Editing a minibinder against a nuclear transport factor 2 family protein

The target is a nuclear transport factor 2 family protein from Sphingobacteriaceae.

Target sequence: MYILFITKACCYWFLTDCRGEQFAGFNCLNNIQKHKIRTTQEVANLLVKLCREGKNDQAIDELYADDIVSHEPKGSPMELTEGKAAVKDKTLGWEESVQEIHSATCCDPIVAEHHFSLVMDIDATYKEHGRIKMSEIAVYEVKDGKIVADEFFYRMG

Starting binder sequence: MSRRDRQIEKILATLSPDDRREMEALIRDMRREAKGAPDDRRRRLLAGLVGRVFMWAILRARRAQ

Modelled complex:
């Protein structure tokens, strides 16, 4: 039934159904695949976990595609940010603007086949602008276990 | 003109004259701090500058309410 290649390398086997059609699976790849290629649900769950822990840099490093496209609302000062490095720079800019975080919440995600959304609420005091409460919806597109696009929804004024 | 400078100018162009002057003063202060900082801190300050200017503009608009 199973072809055994007892190594640390990938295992490949074929199974035949009652119609004589074959399908393939990799036993050792299943464990590696969970670490390398996440489902949309798994990406959403990990992003929310890291968001709740304030680990923005780790979330971007682990979950964002190198060629991600990030969108802010139309009419914002910077509607488009391209590339993982530029997204990290944008996040760093937010971190540098904050004096104190009073509360931050990240809701459970709403997950579809290739997209998920979440609500984020931040009550913070900013260095130049005092205390401001912000609430936004974020929508993420997932491809091959990575976030390839995000979009944030809020009003500026 | 660097990529960051072009992005900052685009953001500044969305501001009122008074807000632009305020943000330009902050940018000068941040660049001065970066020049005097150790290499690690300097790189972080410069890398975050565009995002800081973006956040300033967003927060200013919300604060004005």
């Amino acid at each position: 039934m199973y072809i055994l290649f007892i190594t640390k390398a990938c295992c490949y086997w074929f199974l035949t159904d009652c119609r004589g059609e074959q399908f393939a699976g990799f036993n050792c790849l299943n464990n590696i695949q969970k670490h390398k290629i996440r489902t949309t649900q798994e990406v959403a769950n990990l992003l929310v976990k890291l968001c709740r822990e304030g680990k923005n840099d780790q979330a971007i490093d682990e979950l964002y595609a190198d060629d991600i496209v990030s969108h802010e609302p139309k009419g914002s000062p910077m509607e488009l940010t391209e590339g993982k490095a530029a997204v990290k720079d944008k996040t760093l800019g937010w971190e540098e603007s904050v004096q104190e975080i009073h509360s931050a919440t990240c809701c459970d995600p709403i997950v579809a086949e290739h997209h998920f959304s979440l609500v984020m609420d931040i009550d913070a005091t900013y260095k130049e602008h005092g205390r401001i409460k912000m609430s936004e919806i974020a929508v993420y597109e997932v491809k091959d276990g990575k976030i390839v696009a995000d979009e944030f929804f809020y009003r500026m004024g | 003109m660097s990529r960051r400078d072009r992005q900052i100018e685009k953001i500044l162009a969305t501001l009122s004259p008074d807000d632009r002057r305020e943000m330009e003063a902050l940018i000068r202060d941040m660049r001065r701090e970066a020049k005097g900082a150790p290499d690690d801190r300097r790189r972080r300050l410069l890398a975050g500058l565009v995002g800081r200017v973006f956040m300033w503009a967003i927060l200013r608009a919300r604060r004005a309410q």

Every structure and binding outcome described here is computed, and none has been measured.

Swap in Ile11→Leu and the binder is predicted to bind about as well as the starting design. Both isomers rest against the target's Pro77 from the binder's first helix, and leucine also reaches the neighboring Met78. Either hydrophobic shape seems to serve, and the starting sequence remains the working design.

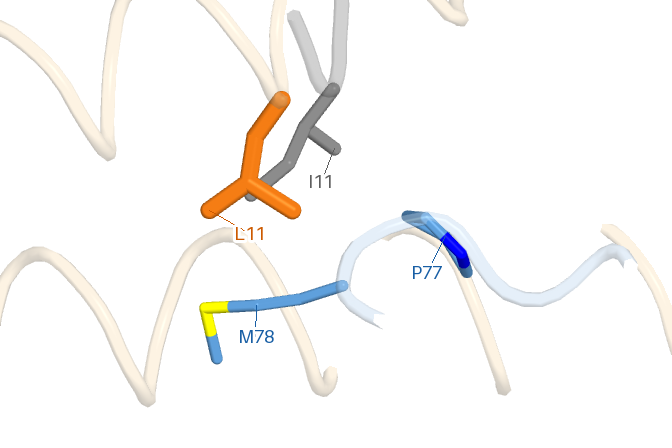
Ile11→Leu beside target Pro77 and Met78, with the old side chain gray, the new one orange and target residues blue. Dashes in these pictures mark polar contacts in a single prediction; a bond that most other predictions lack is treated as absent in the text.

The predicted affinity conferred by Arg52→Ala falls far below that of the working design. Arginine, on the binder's third helix, lies along target Glu96 and Ser97 and forms a salt bridge with Glu128. Alanine still touches Glu128, and its backbone hydrogen-bonds to target His129, but the bridge is gone and the pose shifts. The long, charged side chain probably helps hold the helix in place.

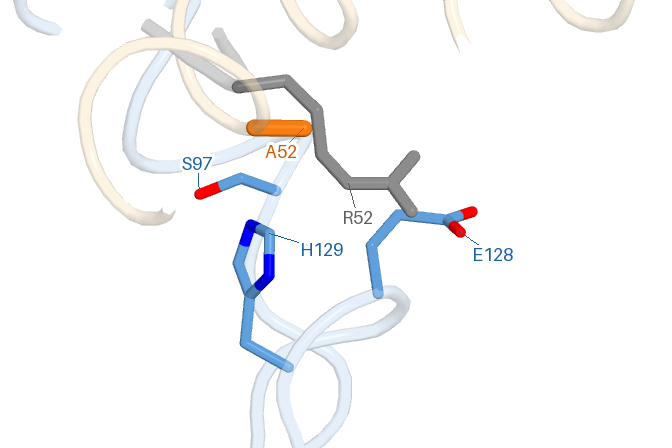
Arg52→Ala near target Ser97, Glu128 and His129, with the old binder laid onto the new pose.

The Val50→Pro/Arg52→Tyr/Ala57→Pro mutant is expected to bind less avidly than the working design. Binder positions 50 and 57 lose their hold on target Met78 and Pro77 respectively, while tyrosine covers target Gly93, Glu96 and Ser97 without engaging Glu128. Proline lacks the backbone hydrogen that helical bonding needs, so distortion of the third helix may contribute.

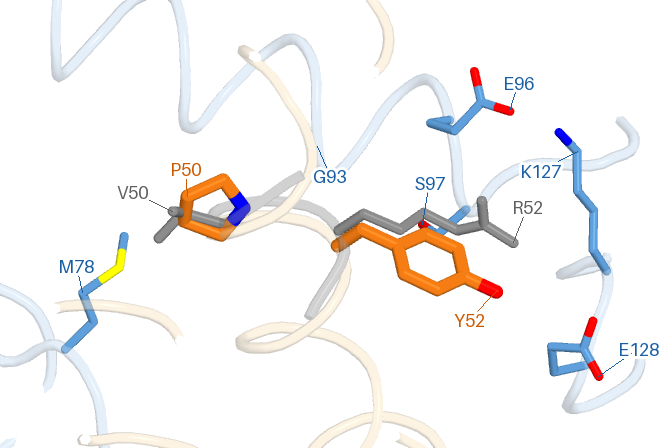
Arg52→Tyr and Val50→Pro with target Met78, Glu96, Ser97 and Glu128.

Swap in Leu45→Gly/Gly51→Leu/Gln65→Tyr and the predicted binding ends up far weaker. Beforehand, binder Leu45 grazes target Glu96, binder Gly51 skims target Asp89, Lys90 and Gly93, and the binder's terminal Gln65 meets target Gly157. The mutant cannot be placed reliably on the target. Leucine may not fit where glycine sat, although this trial cannot separate the edits.

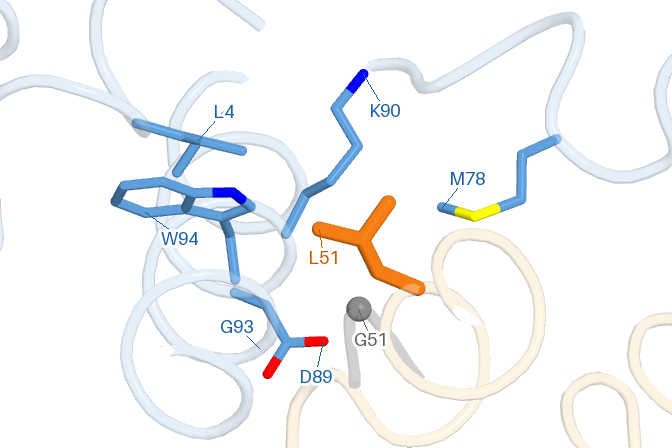
Gly51→Leu with target Met78, Asp89, Lys90, Gly93 and Trp94.

The computed affinity conferred by Ala57→Glu/Arg60→Leu trails that of the working design by a wide margin. Glutamate keeps alanine's contact with target Pro77, but brings a charge to a nonpolar ring, and binder Phe54 loses touch with that ring. Leucine only brushes target His129, where arginine had rested. Either change could be costly.

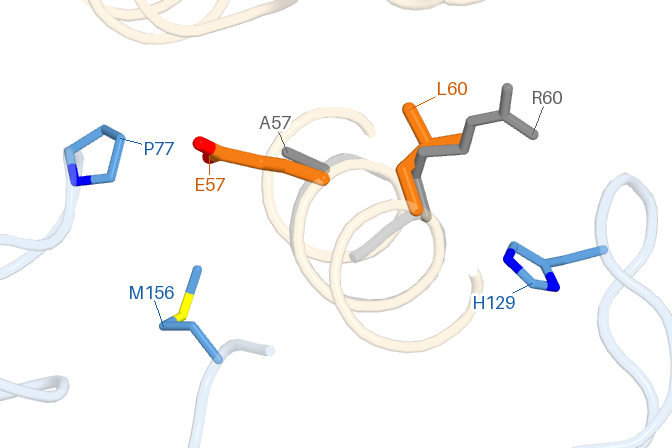
Ala57→Glu and Arg60→Leu near target Pro77, His129 and Met156.

The Arg52→Lys/Ile58→Val/Arg62→Tyr mutant is predicted to bind more avidly, and becomes the working design. Lysine preserves the salt bridge to target Glu128 without arginine's close approach to the like-charged Lys127. Valine stays against target Tyr154 and Met156 but lets go of Pro77. Tyrosine gives up hydrogen bonds to target Arg155 and Met156, keeps the bond to the Lys133 backbone, and lies against Ile132 as well as Met134. An aromatic ring plausibly suits that nonpolar patch, though the gain belongs to the edits jointly.

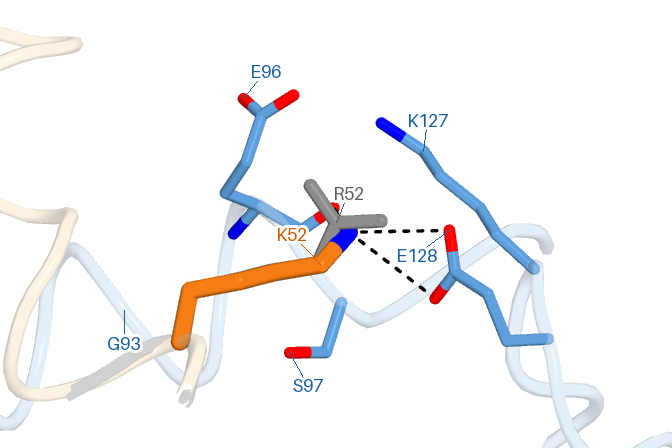
Arg52→Lys among target Gly93, Glu96, Ser97, Lys127 and Glu128.

Swap in Phe54→His and the modelled binding weakens. Phenylalanine, midway along the third helix, nestles among target Glu72, Pro77, Met78 and Lys90. Histidine retains these neighbors except for Lys90. Its smaller, more polar ring probably fills the site less well and is a poorer partner for proline and methionine.

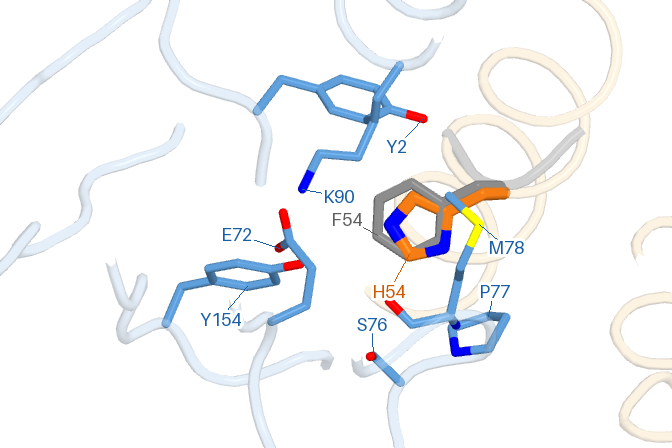
Phe54→His with target Glu72, Pro77, Met78 and Lys90.

The predicted affinity conferred by Gly48→Ala/Arg63→Leu exceeds that of the working design, and both edits are carried forward. Alanine settles against target Leu92 and Glu96, where glycine made only glancing contact with the target helix. Leucine trades arginine's hydrogen bonds to the backbone of target His129 and Arg131 for close contact with His129, while staying against Ile132. Better nonpolar fit and alanine's preference for helices could both help.

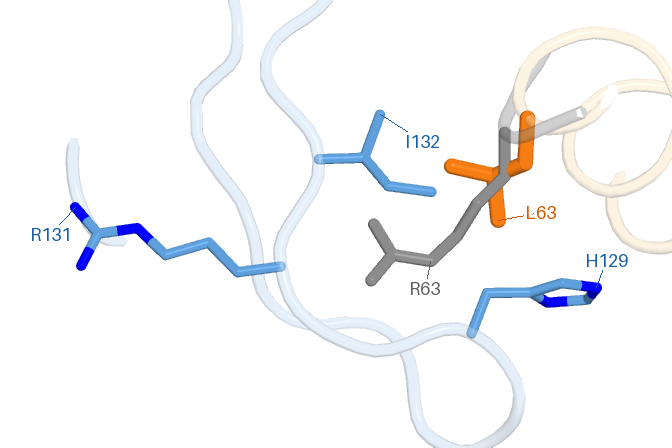
Arg63→Leu beside target His129, Arg131 and Ile132.

The Gly51→Ala/Phe54→Glu/Ala61→Arg mutant is expected to bind far less avidly than the working design, and yields no dependable bound structure. The edits add bulk facing target Gly93, replace the ring beside target Pro77 and Met78 with an acid, and put a long cation where alanine touched target Met156. Any of these could disrupt the fit.

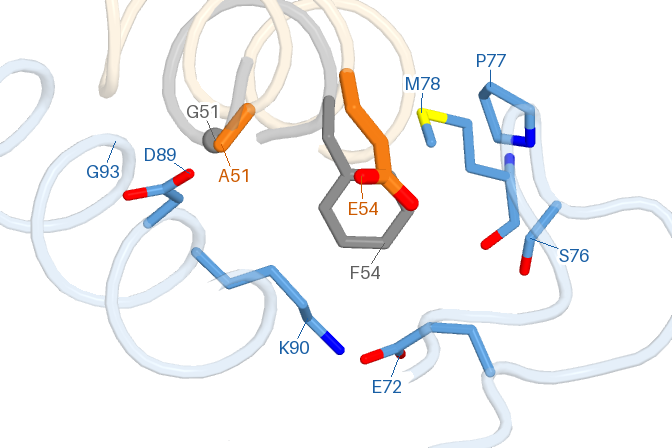
Phe54→Glu and Gly51→Ala with target Glu72, Pro77, Met78, Lys90 and Gly93.

Swap in Ala25→Arg/Lys52→Val/Phe54→Gln and the result is predicted to be a weaker binder. Binder position 25, on the second helix, has no lasting contact with the target in either form. Valine touches target Gly93 and Glu96 but cannot pair with Glu128, and glutamine keeps only target Met78 from phenylalanine's surroundings. These losses are the likelier causes.

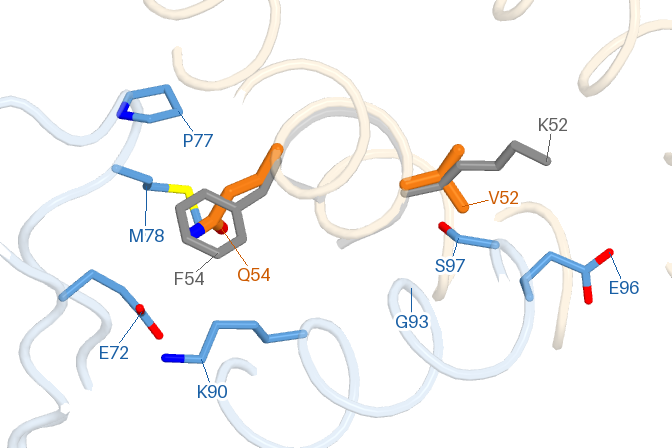
Phe54→Gln and Lys52→Val with target Pro77, Met78, Gly93 and Glu96.

The computed affinity conferred by Met55→Gln roughly equals that of the working design, which keeps its methionine. Both side chains lean on target Trp94. They are similar in length and flexibility, which suggests that reach matters more than strict hydrophobicity here.

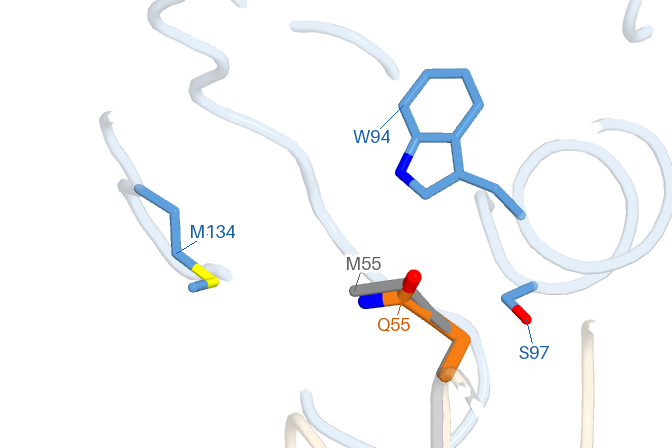
Met55→Gln near target Trp94, Ser97 and Met134.

The Leu45→Tyr/Ala47→Leu/Ala48→Leu mutant is predicted to bind far less avidly than the working design. Tyrosine loses a faint contact with target Glu96, binder position 47 stays marginal near target Asp89, and binder Leu48 meets target Leu92 and Glu96 just as alanine did. Such small differences do not explain the drop, though crowding between the helices is possible.

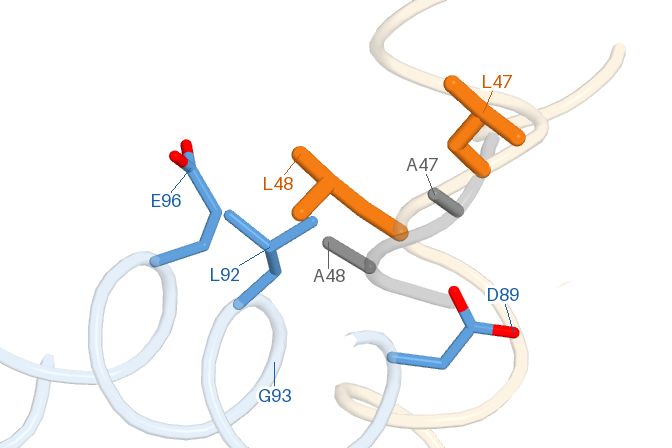
Ala48→Leu and Ala47→Leu facing target Asp89, Leu92, Gly93 and Glu96.

Swap in Gly51→Gln and the binder ends up far weaker in the prediction, with no trustworthy placement on the target. This edit isolates the glycine that faces target Asp89, Lys90 and Gly93. Having no side chain apparently lets the helices approach closely, a reading that also fits the earlier mutants carrying leucine or alanine here.

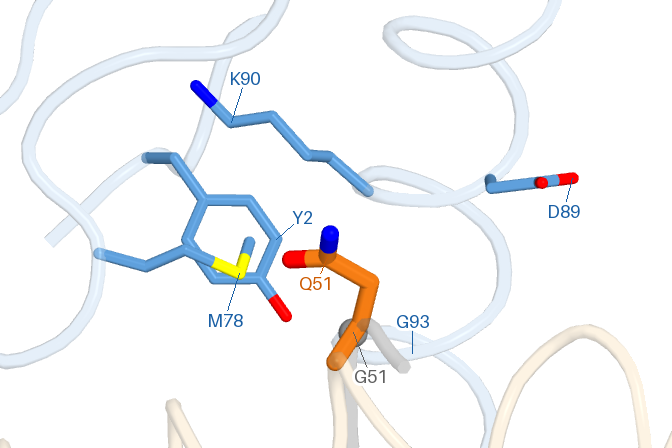
Gly51→Gln with target Met78, Asp89, Lys90 and Gly93.

The modelled affinity conferred by Leu26→Thr/Met30→Leu/Ala57→Ser lags far behind that of the working design. On the binder's second helix, threonine nearly loses leucine's contact with target Glu128, while position 30 gains firmer contact with target Glu96. Serine loosens the contact with target Pro77, and binder Arg3 and Arg4 lose their salt bridges to target Asp89. Replacing nonpolar contacts with polar groups may be to blame, but no edit can be singled out.

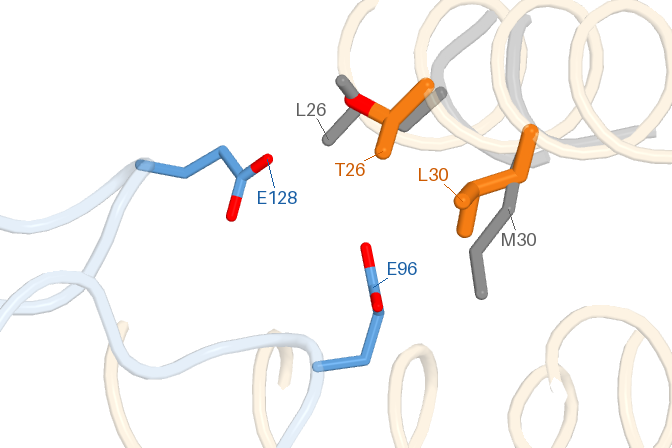
Met30→Leu and Leu26→Thr beside target Glu96 and Glu128.

The Thr14→Ile/Ala47→Tyr/Lys52→Arg mutant is expected to bind much as the working design does, and is not kept. Isoleucine sits more firmly on target Pro77, while tyrosine remains at the fringe near target Asp89 and Leu92. Arginine maintains the bridge to target Glu128 and adds a hydrogen bond to the Glu96 backbone. The added contacts bring no evident net benefit.

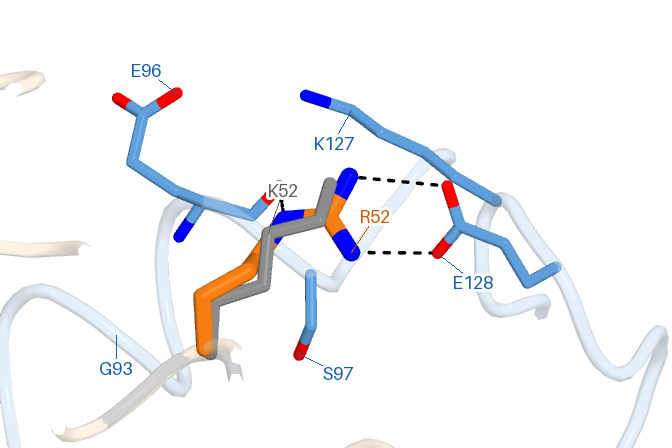
Lys52→Arg among target Glu96, Ser97, Lys127 and Glu128.

Swap in Lys52→Tyr/Gln65→Met and predicted binding stays about level, so the working design stands. Tyrosine replaces the salt bridge to target Glu128 with a hydrogen bond and lies along Glu96 and Ser97. Methionine exchanges a hydrogen bond to the backbone of target Arg155 for contact along Arg155, Met156 and Gly157. A positive charge at binder position 52 thus seems dispensable when Glu128 is still engaged, unless methionine is masking a loss.

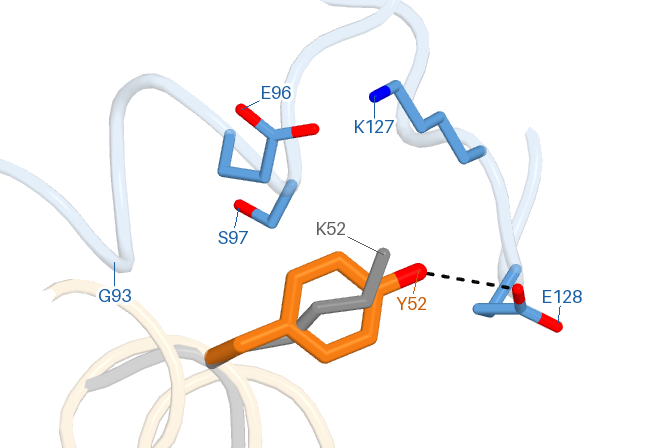
Lys52→Tyr among target Glu96, Ser97, Lys127 and Glu128.

The predicted affinity conferred by Ala48→Lys falls far short of the working design's. Lysine keeps alanine's contacts with target Leu92 and Glu96 and even forms a salt bridge with the latter, but binder Val50 parts from target Met78. Together with the earlier leucine at this position, the result suggests a space too tight for a large side chain, even one of complementary charge.

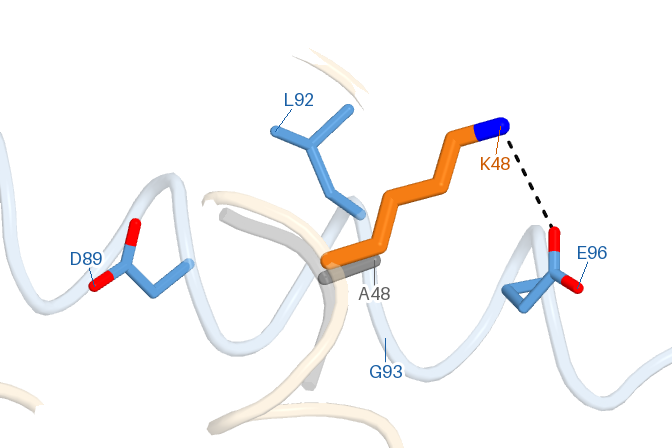
Ala48→Lys facing target Asp89, Leu92, Gly93 and Glu96.

The Leu59→Gly/Arg60→Glu mutant is expected to bind far less avidly than the working design. Leucine fills a niche formed by target Tyr126, His129 and Ile132, whereas glycine scarcely reaches His129. Glutamate gains hydrogen bonding to that histidine, which arginine only grazed. The emptied niche and a more flexible helix probably outweigh this gain, although the charge reversal may carry its own cost.

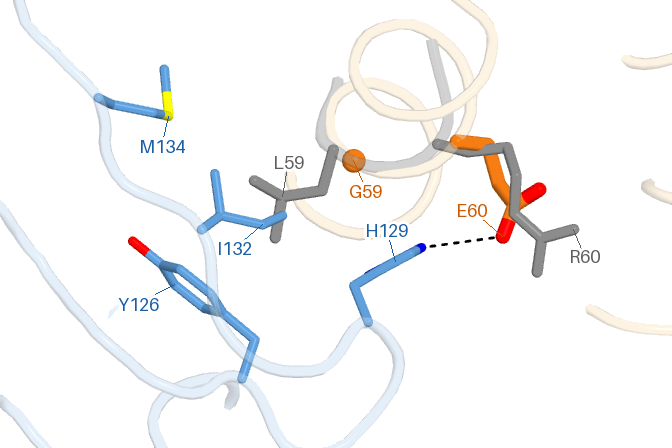
Leu59→Gly and Arg60→Glu with target Tyr126, His129, Ile132 and Met134.

Swap in Trp56→Phe and the result is predicted to be a stronger binder, which becomes the working design. Both rings rest on target Glu128 and His129, so their own contacts do not explain the gain. Nearby, binder Lys52 picks up contact with target Glu96 and Ser97, including a hydrogen bond to the Glu96 backbone, while some first-helix contacts lapse. The smaller ring may let the third helix seat better.

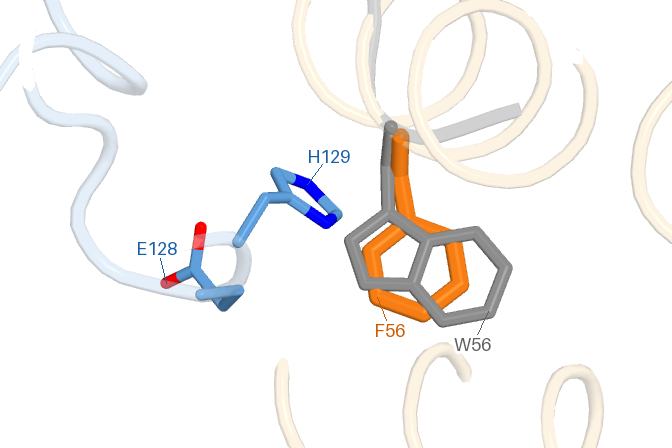
Trp56→Phe beside target Glu128 and His129.

This design is the best overall. It carries Gly48→Ala/Arg52→Lys/Trp56→Phe/Ile58→Val/Arg62→Tyr/Arg63→Leu, has a confidently modelled interface, and is predicted to bind far better than the starting design.

Final binder sequence: MSRRDRQIEKILATLSPDDRREMEALIRDMRREAKGAPDDRRRRLLAALVGKVFMFAVLRAYLAQ

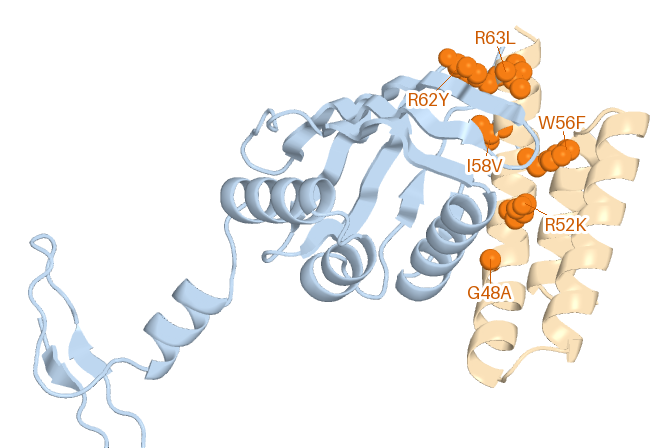
The final complex, with the target pale blue, the binder pale orange and side chains that differ from the start as orange spheres.

The predictions favor a binder whose third helix carries the interface and stays slim where it meets the target helix from Asp89 to Glu96. That means glycine at binder position 51 and alanine at 48. Binder position 52 does best with a long side chain able to form a salt bridge or hydrogen bond with target Glu128, while position 55 accepts methionine or glutamine against target Trp94.

Elsewhere the predictions favor mostly nonpolar side chains. Binder Phe54, flanked by Val50 and Ala57, covers the target's Pro77 and Met78 loop, and binder Phe56 lies on target Glu128 and His129. Combined edits also support binder Val58 against target Tyr154 and Met156, and binder Leu59, Tyr62 and Leu63 around target Ile132. The changes to avoid are added bulk at binder positions 48 and 51 and polar replacements at 54. On the less direct evidence of combined edits, the predictions also disfavor polar residues at 57, loss of the side chain at 59, and proline within the third helix.